Side-chain recognition between a minibinder and an RNA polymerase alpha domain protein

The surface covered by the binder is built mostly of helices, and it mixes aliphatic and aromatic side chains with acidic and basic ones. It belongs to a Chloroflexota protein containing an RNA polymerase alpha subunit C-terminal domain. The binder is a helical miniprotein of 63 residues. All structures and binding effects described here are computed, and none is a laboratory measurement.

Target sequence: MPGSQETTELLSRLLQVAAGVGKLEIVRELIRRGAIPPKGFQDLIETVHDPYWKIPDGTSIKRLLLARIVAPGFFEEPIERLKLSPRILNSLNRAHVTNLGQVFDLSDDELLHIRNFGEKSLLELKDQLEPLMYEHDEMPPADY

Starting binder sequence: SERRRRALRAAFRLFVPPRDGITFDEAEREARESGLADLIADGNDEKATFLLRLAYEEMRRNR

In silico complex, binder last:
């Protein structure tokens, strides 16, 4: 009976959907239940089972992947390293956005909900983030 | 290094996109051309596509 093959195919399709929507907890559970990722995804299986690779609520996948290429301590840098006007920095501080990691944890829409932080502030923030990443380009990538 | 700098530029475009956004095909192409895909996946093409899809879909959901 091909029931186990059909189950594996269903779990594997669900794995791709779960990965497509960024639900890593579901990805972990599907792999545990026997979903087979495509050939070449074996390192992801190891990464998913790493006890130190935790995805707490609110932690972004982009931040986890960026940690592989930015310098150590980049996300802990204070937002004052961004050359932003005092008004914009005060708005971010009042919203408890005080380091670069917290900036990357928020979407554009979430940032735009910050009081006294609008489209011009968002563009200025993005313009200042990029050069700061280059200041760290001589350090080796962070390995997990 | 120049490789790391190109990868950082591609990462910035993927993770801090313009308001109009980018498509996954554009993001994957830029990540592969810049070397970013190789750096995050240790040279494994399928792993790179999977990790890039994870990041892209999170960005789209949370934009």
């Amino acid at each position: 009976m091909p029931g186990s093959q059909e189950t594996t195919e269903l779990l594997s399709r669900l794995l791709q959907v779960a990965a497509g929507v960024g639900k890593l907890e579901i990805v972990r559970e599907l792999i545990r239940r026997g979903a087979i990722p495509p050939k070449g995804f074996q390192d992801l299986i190891e990464t998913v089972h790493d006890p130190y690779w935790k995805i707490p609520d609110g932690t972004s996948i982009k931040r986890l992947l960026l940690a592989r290429i930015v310098a150590p301590g980049f996300f802990e840098e204070p937002i004052e390293r961004l050359k932003l006007s005092p008004r914009i920095l005060n708005s971010l501080n009042r919203a408890h956005v005080t380091n670069l990691g917290q900036v990357f944890d928020l979407s554009d829409d979430e940032l735009l909900h910050i009081r006294n932080f609008g489209e011009k502030s968002l563009l200025e923030l993005k313009d200042q983030l990029e050069p700061l990443m280059y200041e760290h380009d001589e350090m080796p990538p962070a390995d997990y | 290094s120049e490789r790391r700098r190109r990868a950082l530029r591609a990462a910035f475009r993927l993770f801090v996109p313009p308001r109009d956004g980018i498509t996954f095909d554009e993001a994957e192409r830029e990540a592969r051309e810049s070397g970013l895909a190789d750096l995050i996946a240790d040279g494994n093409d399928e792993k790179a596509t999977f990790l890039l899809r994870l990041a892209y879909e999170e960005m789209r959901r949370n934009r």

Every replacement is made in the binder. Each variant is compared with the parent sequence, meaning the best design up to that point.

1. The first variant combines R4M, A7Q and L54A. In helix 1, R4 hydrogen-bonds to the backbone of target I69 and H136 and rests against D137 and M139, while A7 only grazes I69. In helix 4, L54 lies against target A19, L24 and I61. The predicted interface is far poorer than that of the parent sequence, and no reliable bound arrangement emerges. Methionine cannot make arginine's hydrogen bonds and alanine cannot fill leucine's space, so either loss could contribute.

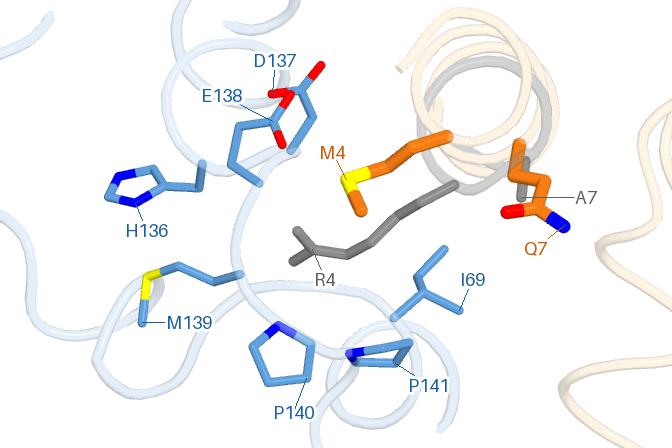
R4M and A7Q near target I69, H136, D137 and M139, with old side chains in gray, new ones in orange and target residues in blue. Only one of the repeated predictions is pictured each time, with dashes for its possible hydrogen bonds; the text follows the consensus of the predictions, so the two can differ.

2. R9H, I40D and E46I are introduced together. R9 hydrogen-bonds to target Y134, the backbone of I40 in helix 3 bonds to target R68, and E46 touches target G40. The replacements are predicted to reduce affinity sharply, leaving the binder without a well-defined position. Histidine's shorter reach or the new charge at position 40 may be responsible, but the effects cannot be separated.

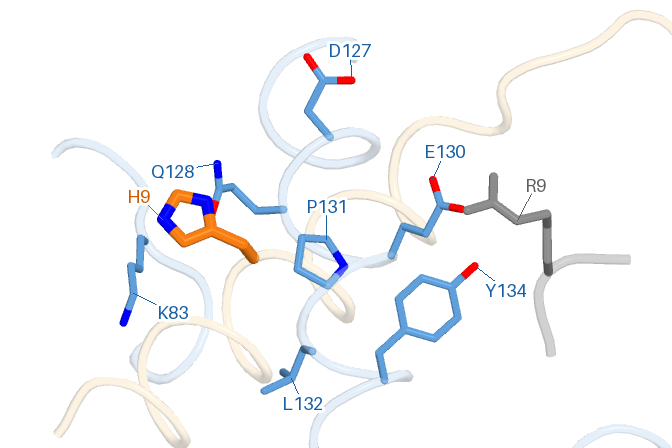
R9H near target E130, P131 and Y134.

3. R5Y and D42K alter two charged residues. R5 forms a salt bridge with target D137, and D42, in a loop, forms one with target R68. The predicted effect on binding is a severe impairment, and the complex cannot be modelled with confidence. Both ion pairs are removed, and lysine would set a positive charge beside R68, a plausible though unisolated cause.

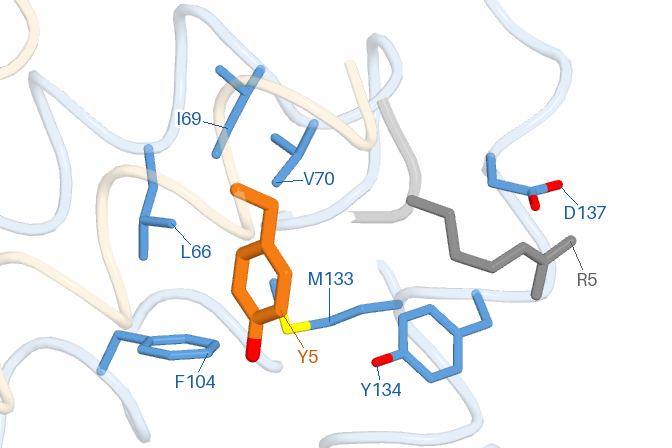
R5Y near target M133, Y134 and D137.

4. F12Y is paired with E58Q. F12 lies against target K126, L129, E130 and M133. E58 contacts target S60 and I61 and hydrogen-bonds to the backbone of I61 and K62. Together, the replacements lower the predicted affinity, and the placement of the binder becomes uncertain. Both are chemically modest, but an added hydroxyl may fit poorly at position 12, and an amide generally accepts backbone hydrogen bonds less strongly than a carboxylate.

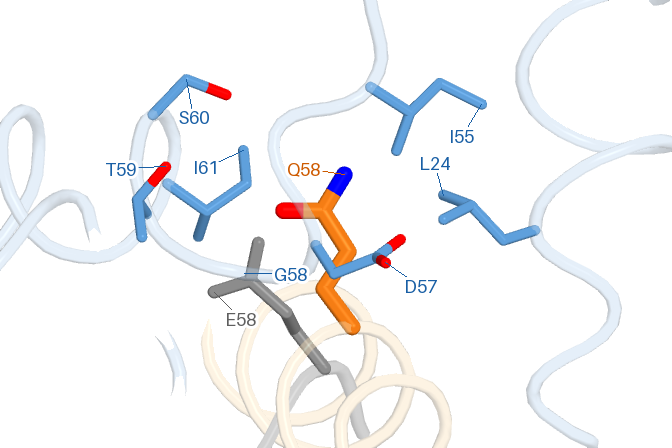
E58Q near target T59, S60 and I61.

5. A11V enlarges a helix 1 residue that makes only glancing contact with target L66 and I69. The variant is predicted to bind less avidly than the parent sequence, and it yields no dependable model of the complex. Valine branches close to the backbone and suits a helix less well than alanine, so crowding or a less stable helix could account for the loss.

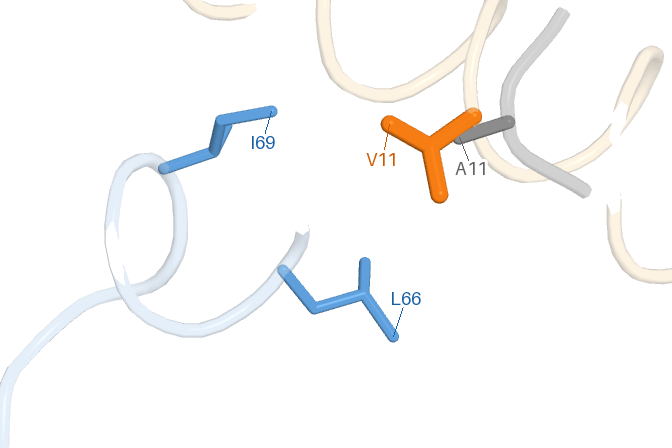
A11V beside target L66 and I69.

6. F50P replaces an aromatic residue of helix 4 that packs against target A19, F41 and L44. In the prediction, this variant performs far worse than the parent sequence, with no settled binding mode. Proline removes a broad nonpolar contact and also lacks the backbone NH that a helix needs. The result may therefore reflect damage to the fold as much as loss of the ring.

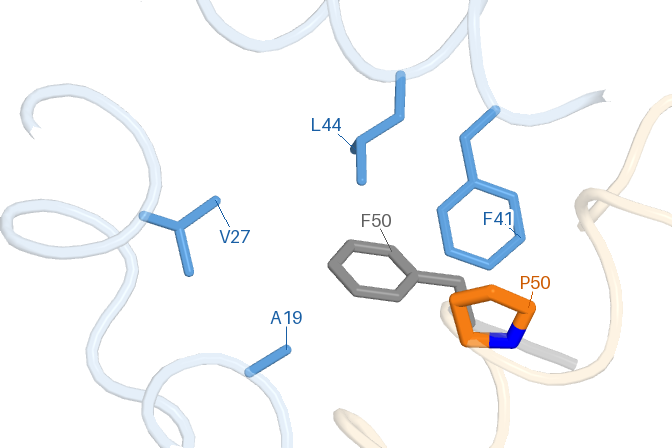
F50P near target A19, F41 and L44.

7. L39A comes with R63Q. L39, in helix 3, contacts target I69, while the C-terminal R63 merely brushes target S107. The computed interface is much weaker than the parent's, and no trustworthy complex is obtained. Lost nonpolar coverage of I69 is a reasonable suspect, although the loss of the terminal arginine's charge may also count.

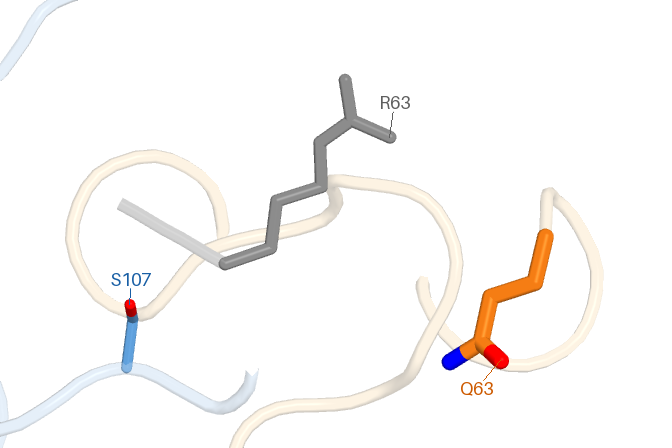
R63Q beside target S107.

8. F50M, L54K and E57R all fall along helix 4. F50 meets target A19, F41 and L44; L54 meets A19, L24 and I61; and E57 meets G20 and V21. These replacements are expected to reduce affinity greatly, and the binder finds no convincing position. Lysine would bring a charge into nonpolar surroundings. This fits the idea, raised by variant 1, that position 54 needs hydrophobic bulk, but neither variant tests it alone.

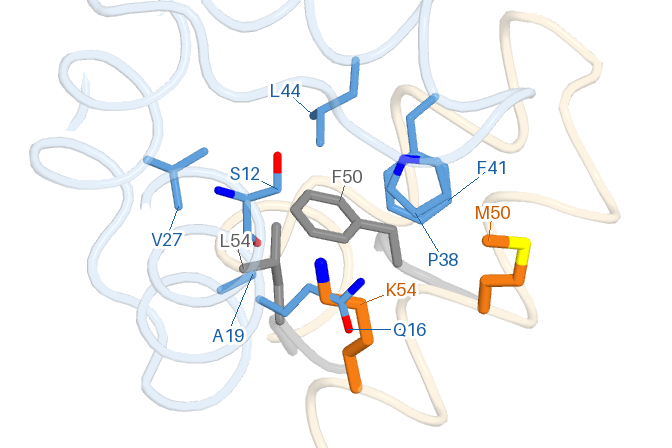
L54K and F50M near target A19, V27, F41 and L44.

9. L39Y puts an aromatic ring in place of the leucine that touches target I69. For binding, the prediction is a probable improvement. Y39 keeps the I69 contact and makes a backbone hydrogen bond to target R68. Elsewhere, binder R9 now packs against target Y134 and binder M59 against target K62, while R4 loses its contact with target D137 and L8 its contact with target M133. The larger side chain may seat helix 3 better against R68 and I69, in keeping with the poor showing of the variant carrying alanine here. L39Y becomes part of the parent sequence.

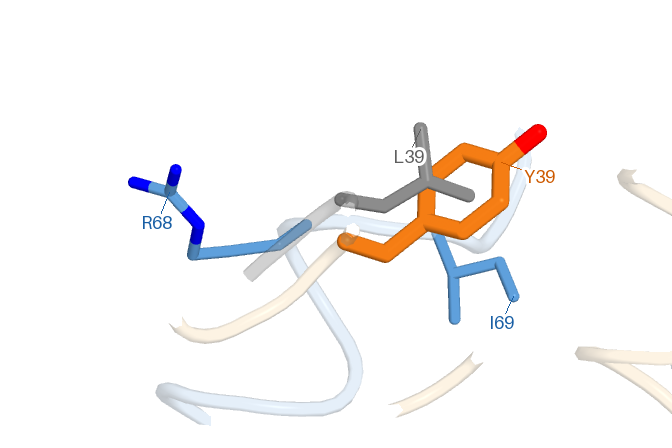
L39Y beside target R68 and I69.

10. F15Y is combined with R61F. F15, in helix 1, packs against target K62, L65 and L66, whereas R61, in helix 4, has only marginal contact with target G22. The pair lowers the computed affinity steeply, and the bound geometry is left unresolved. One replacement adds a polar group near two leucines and the other trades a charge for a ring; this variant cannot distinguish their effects.

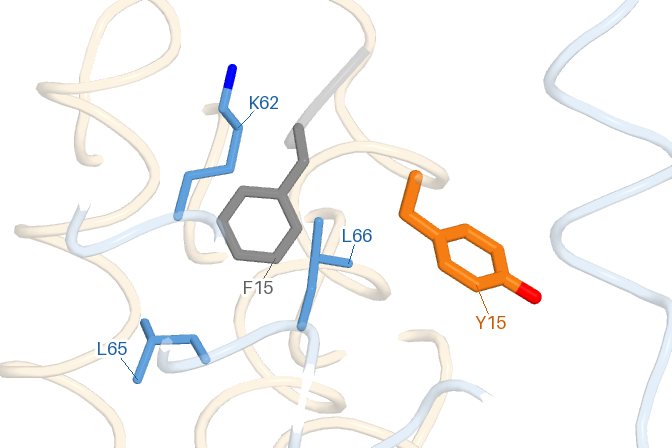
F15Y beside target K62, L65 and L66.

11. F15Y is now made alone, changing only the ring that lies on target K62, L65 and L66. The variant is expected to bind far less avidly than the parent sequence, again without a reliable complex. The hydroxyl probably finds too little room, or no partner to make up for its burial. F15Y is thus sufficient to explain the previous result, and the effect of R61F remains unknown.

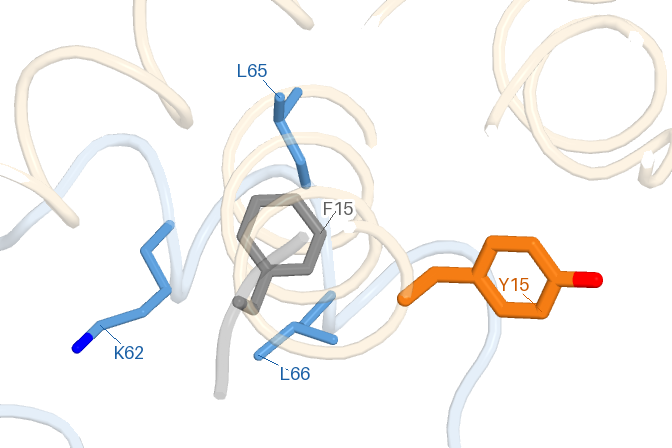
F15Y on its own, with target K62, L65 and L66.

12. R6A and R9F remove two arginines from helix 1. R6 has no persistent contact with the target, and R9 rests against target Y134. The variant performs far worse than the parent sequence in the calculation, which gives no secure placement. Phenylalanine could in principle pack against tyrosine, so the contacts offer little explanation. Reduced positive charge is one possibility.

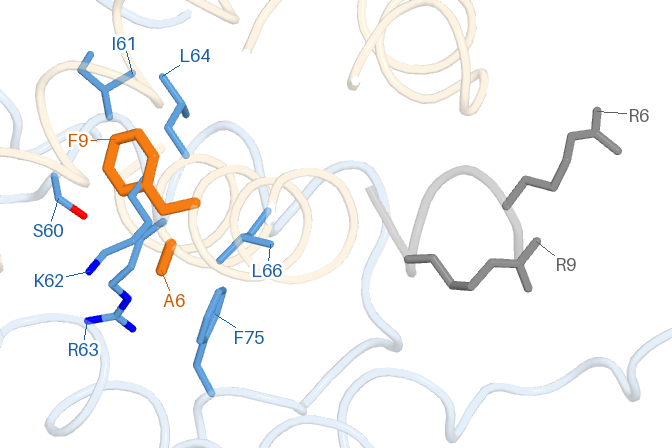
R9F and R6A, shown with target S60, I61, K62 and L66.

13. R5H accompanies K47R. In the current parent, R5 only skims target Y134, and K47, in helix 4, only skims target F41 and D43. The predicted interface is better than that of the parent sequence. H5 packs against Y134, while R47 contacts target G40 and forms a salt bridge with D43, although it also approaches the like-charged target R68. Ring-to-ring packing and arginine's broad hydrogen-bonding group may each help, and neither can be credited alone. Both replacements are carried forward.

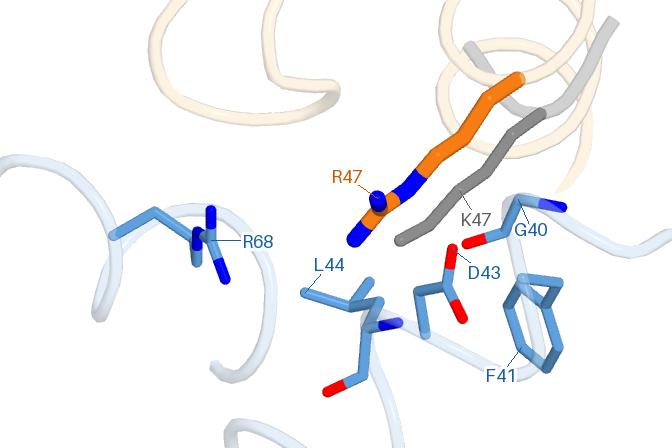
K47R near target G40, F41, D43 and R68.

14. R4L is joined with F12Y. R4 hydrogen-bonds to the backbone of target I69, and F12 lies against target L129, E130 and M133. The replacements are predicted to reduce affinity drastically, with no well-supported bound structure. Leucine cannot supply the hydrogen bond, and tyrosine adds a polar group to a largely nonpolar contact. As in variant 4, a second replacement obscures the part played by F12Y.

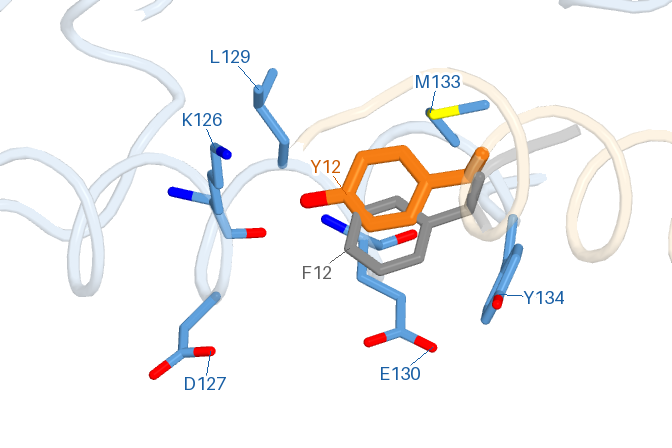
F12Y near target K126, L129, E130 and M133.

15. R13E reverses the charge of a helix 1 residue that has no lasting contact with the target. The computed result is a large impairment of binding, and the binder's position is no longer well determined. Direct contacts do not explain this. Longer-range electrostatics, or altered ion pairing within the binder, may be involved.

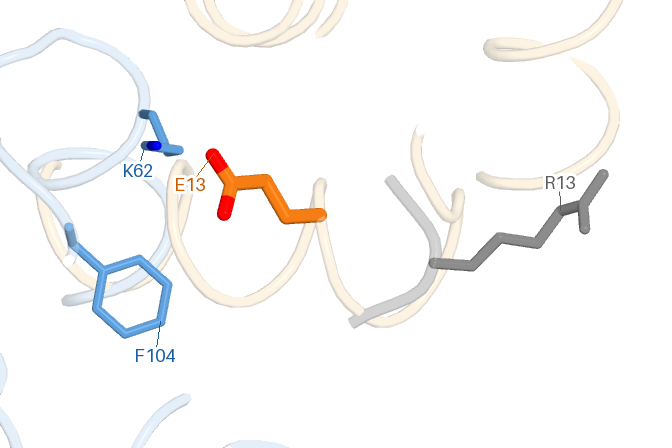
R13E, shown with target K62 and F104.

16. R4K, F12D and N62Q are made together. R4 bonds to the backbone of target I69, F12 covers target L129, E130 and M133, and the backbone of N62, in helix 4, bonds to target S107. This combination lowers the predicted affinity by a wide margin and produces no credible complex. Aspartate is the most conspicuous suspect, since it removes the ring and puts a negative charge near E130, but the other two replacements may contribute.

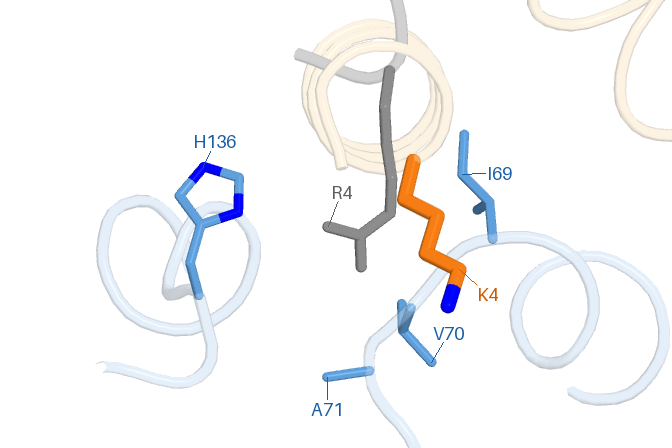
R4K near target I69, V70, A71 and H136.

17. F15L, P17M and R61M span both ends of the binder. F15 packs against target K62, L65 and L66; the backbone of the loop residue P17 bonds to target K126; and R61 makes faint contact with target G22 and E25. The variant is predicted to bind more avidly than the parent sequence, and the binder shifts on the target. L15 retains L65 and L66, M17 packs against K126, and M61 meets target G20. Binder V16 takes over the backbone bond to K126 and gains target M133. Binder F12 exchanges L129 for K126, and binder R19 loses its contact with target D108 and its salt bridge with D109. A smaller, still nonpolar residue at position 15 may let helix 1 settle differently, consistent with the cost of the larger, polar tyrosine, though no single replacement is isolated. All three are kept.

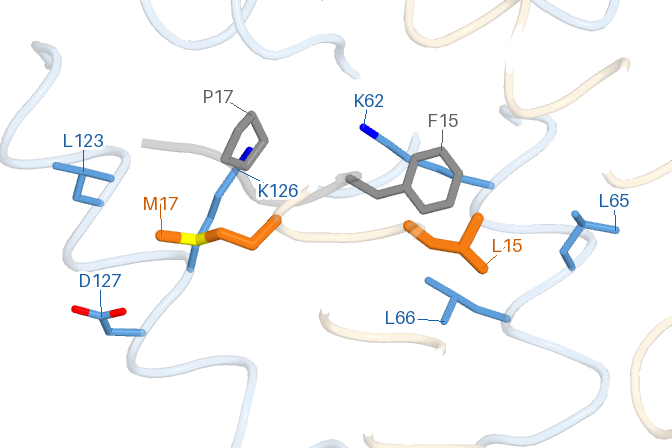
F15L and P17M near target K62, L65, L66 and K126.

Variant 17 is the best design overall, carrying R5H, F15L, P17M, L39Y, K47R and R61M. Its interface is modelled with confidence, and its predicted binding is far better than that of the starting design.

Final binder sequence: SERRHRALRAAFRLLVMPRDGITFDEAEREARESGLADYIADGNDERATFLLRLAYEEMRMNR

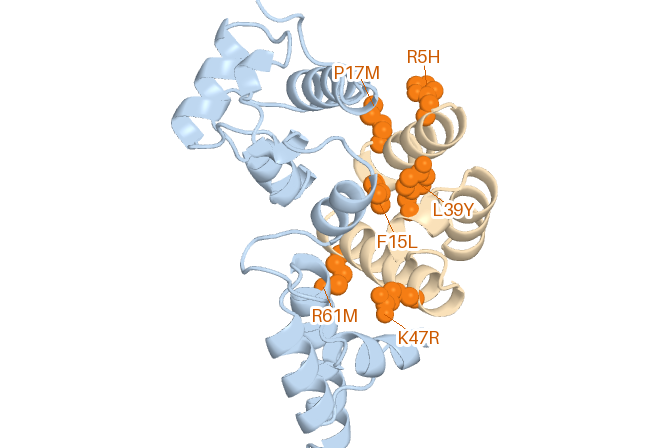
The final complex, with the target in pale blue, the binder in pale orange and the side chains that differ from the start as orange spheres.

On this target, the predictions favor broad nonpolar coverage by helices 1 and 4. In the final model, binder L8 lies on target I69, V70 and Y134, F12 on K126, E130 and M133, L15 on L65 and L66, and V16 on F104, K126 and M133. Binder F50 covers target D43, L44 and T47, while L51 and L54 share W53 and reach L65 and I61, respectively. Between these helices, tyrosine is preferred to leucine at position 39, beside target R68 and I69. Histidine at 5, arginine at 47 and methionine at 17 and 61 are favored as parts of combinations.

Polar partners complete the predicted interface. Binder R4 bonds to the backbone of target I69, and binder E58 to that of I61 and K62. Binder D42 pairs with target R68, R47 now with D50, and R63 with D109 and E119.

The clearest changes to avoid, each predicted to be costly on its own, are tyrosine at 15, proline at 50, glutamate at 13 and, less severely, valine at 11. On the weaker evidence of combined replacements, the predictions also favor keeping arginine at 4 and 9, phenylalanine at 12, a bulky nonpolar residue at 54, and acidic residues at 42 and 58.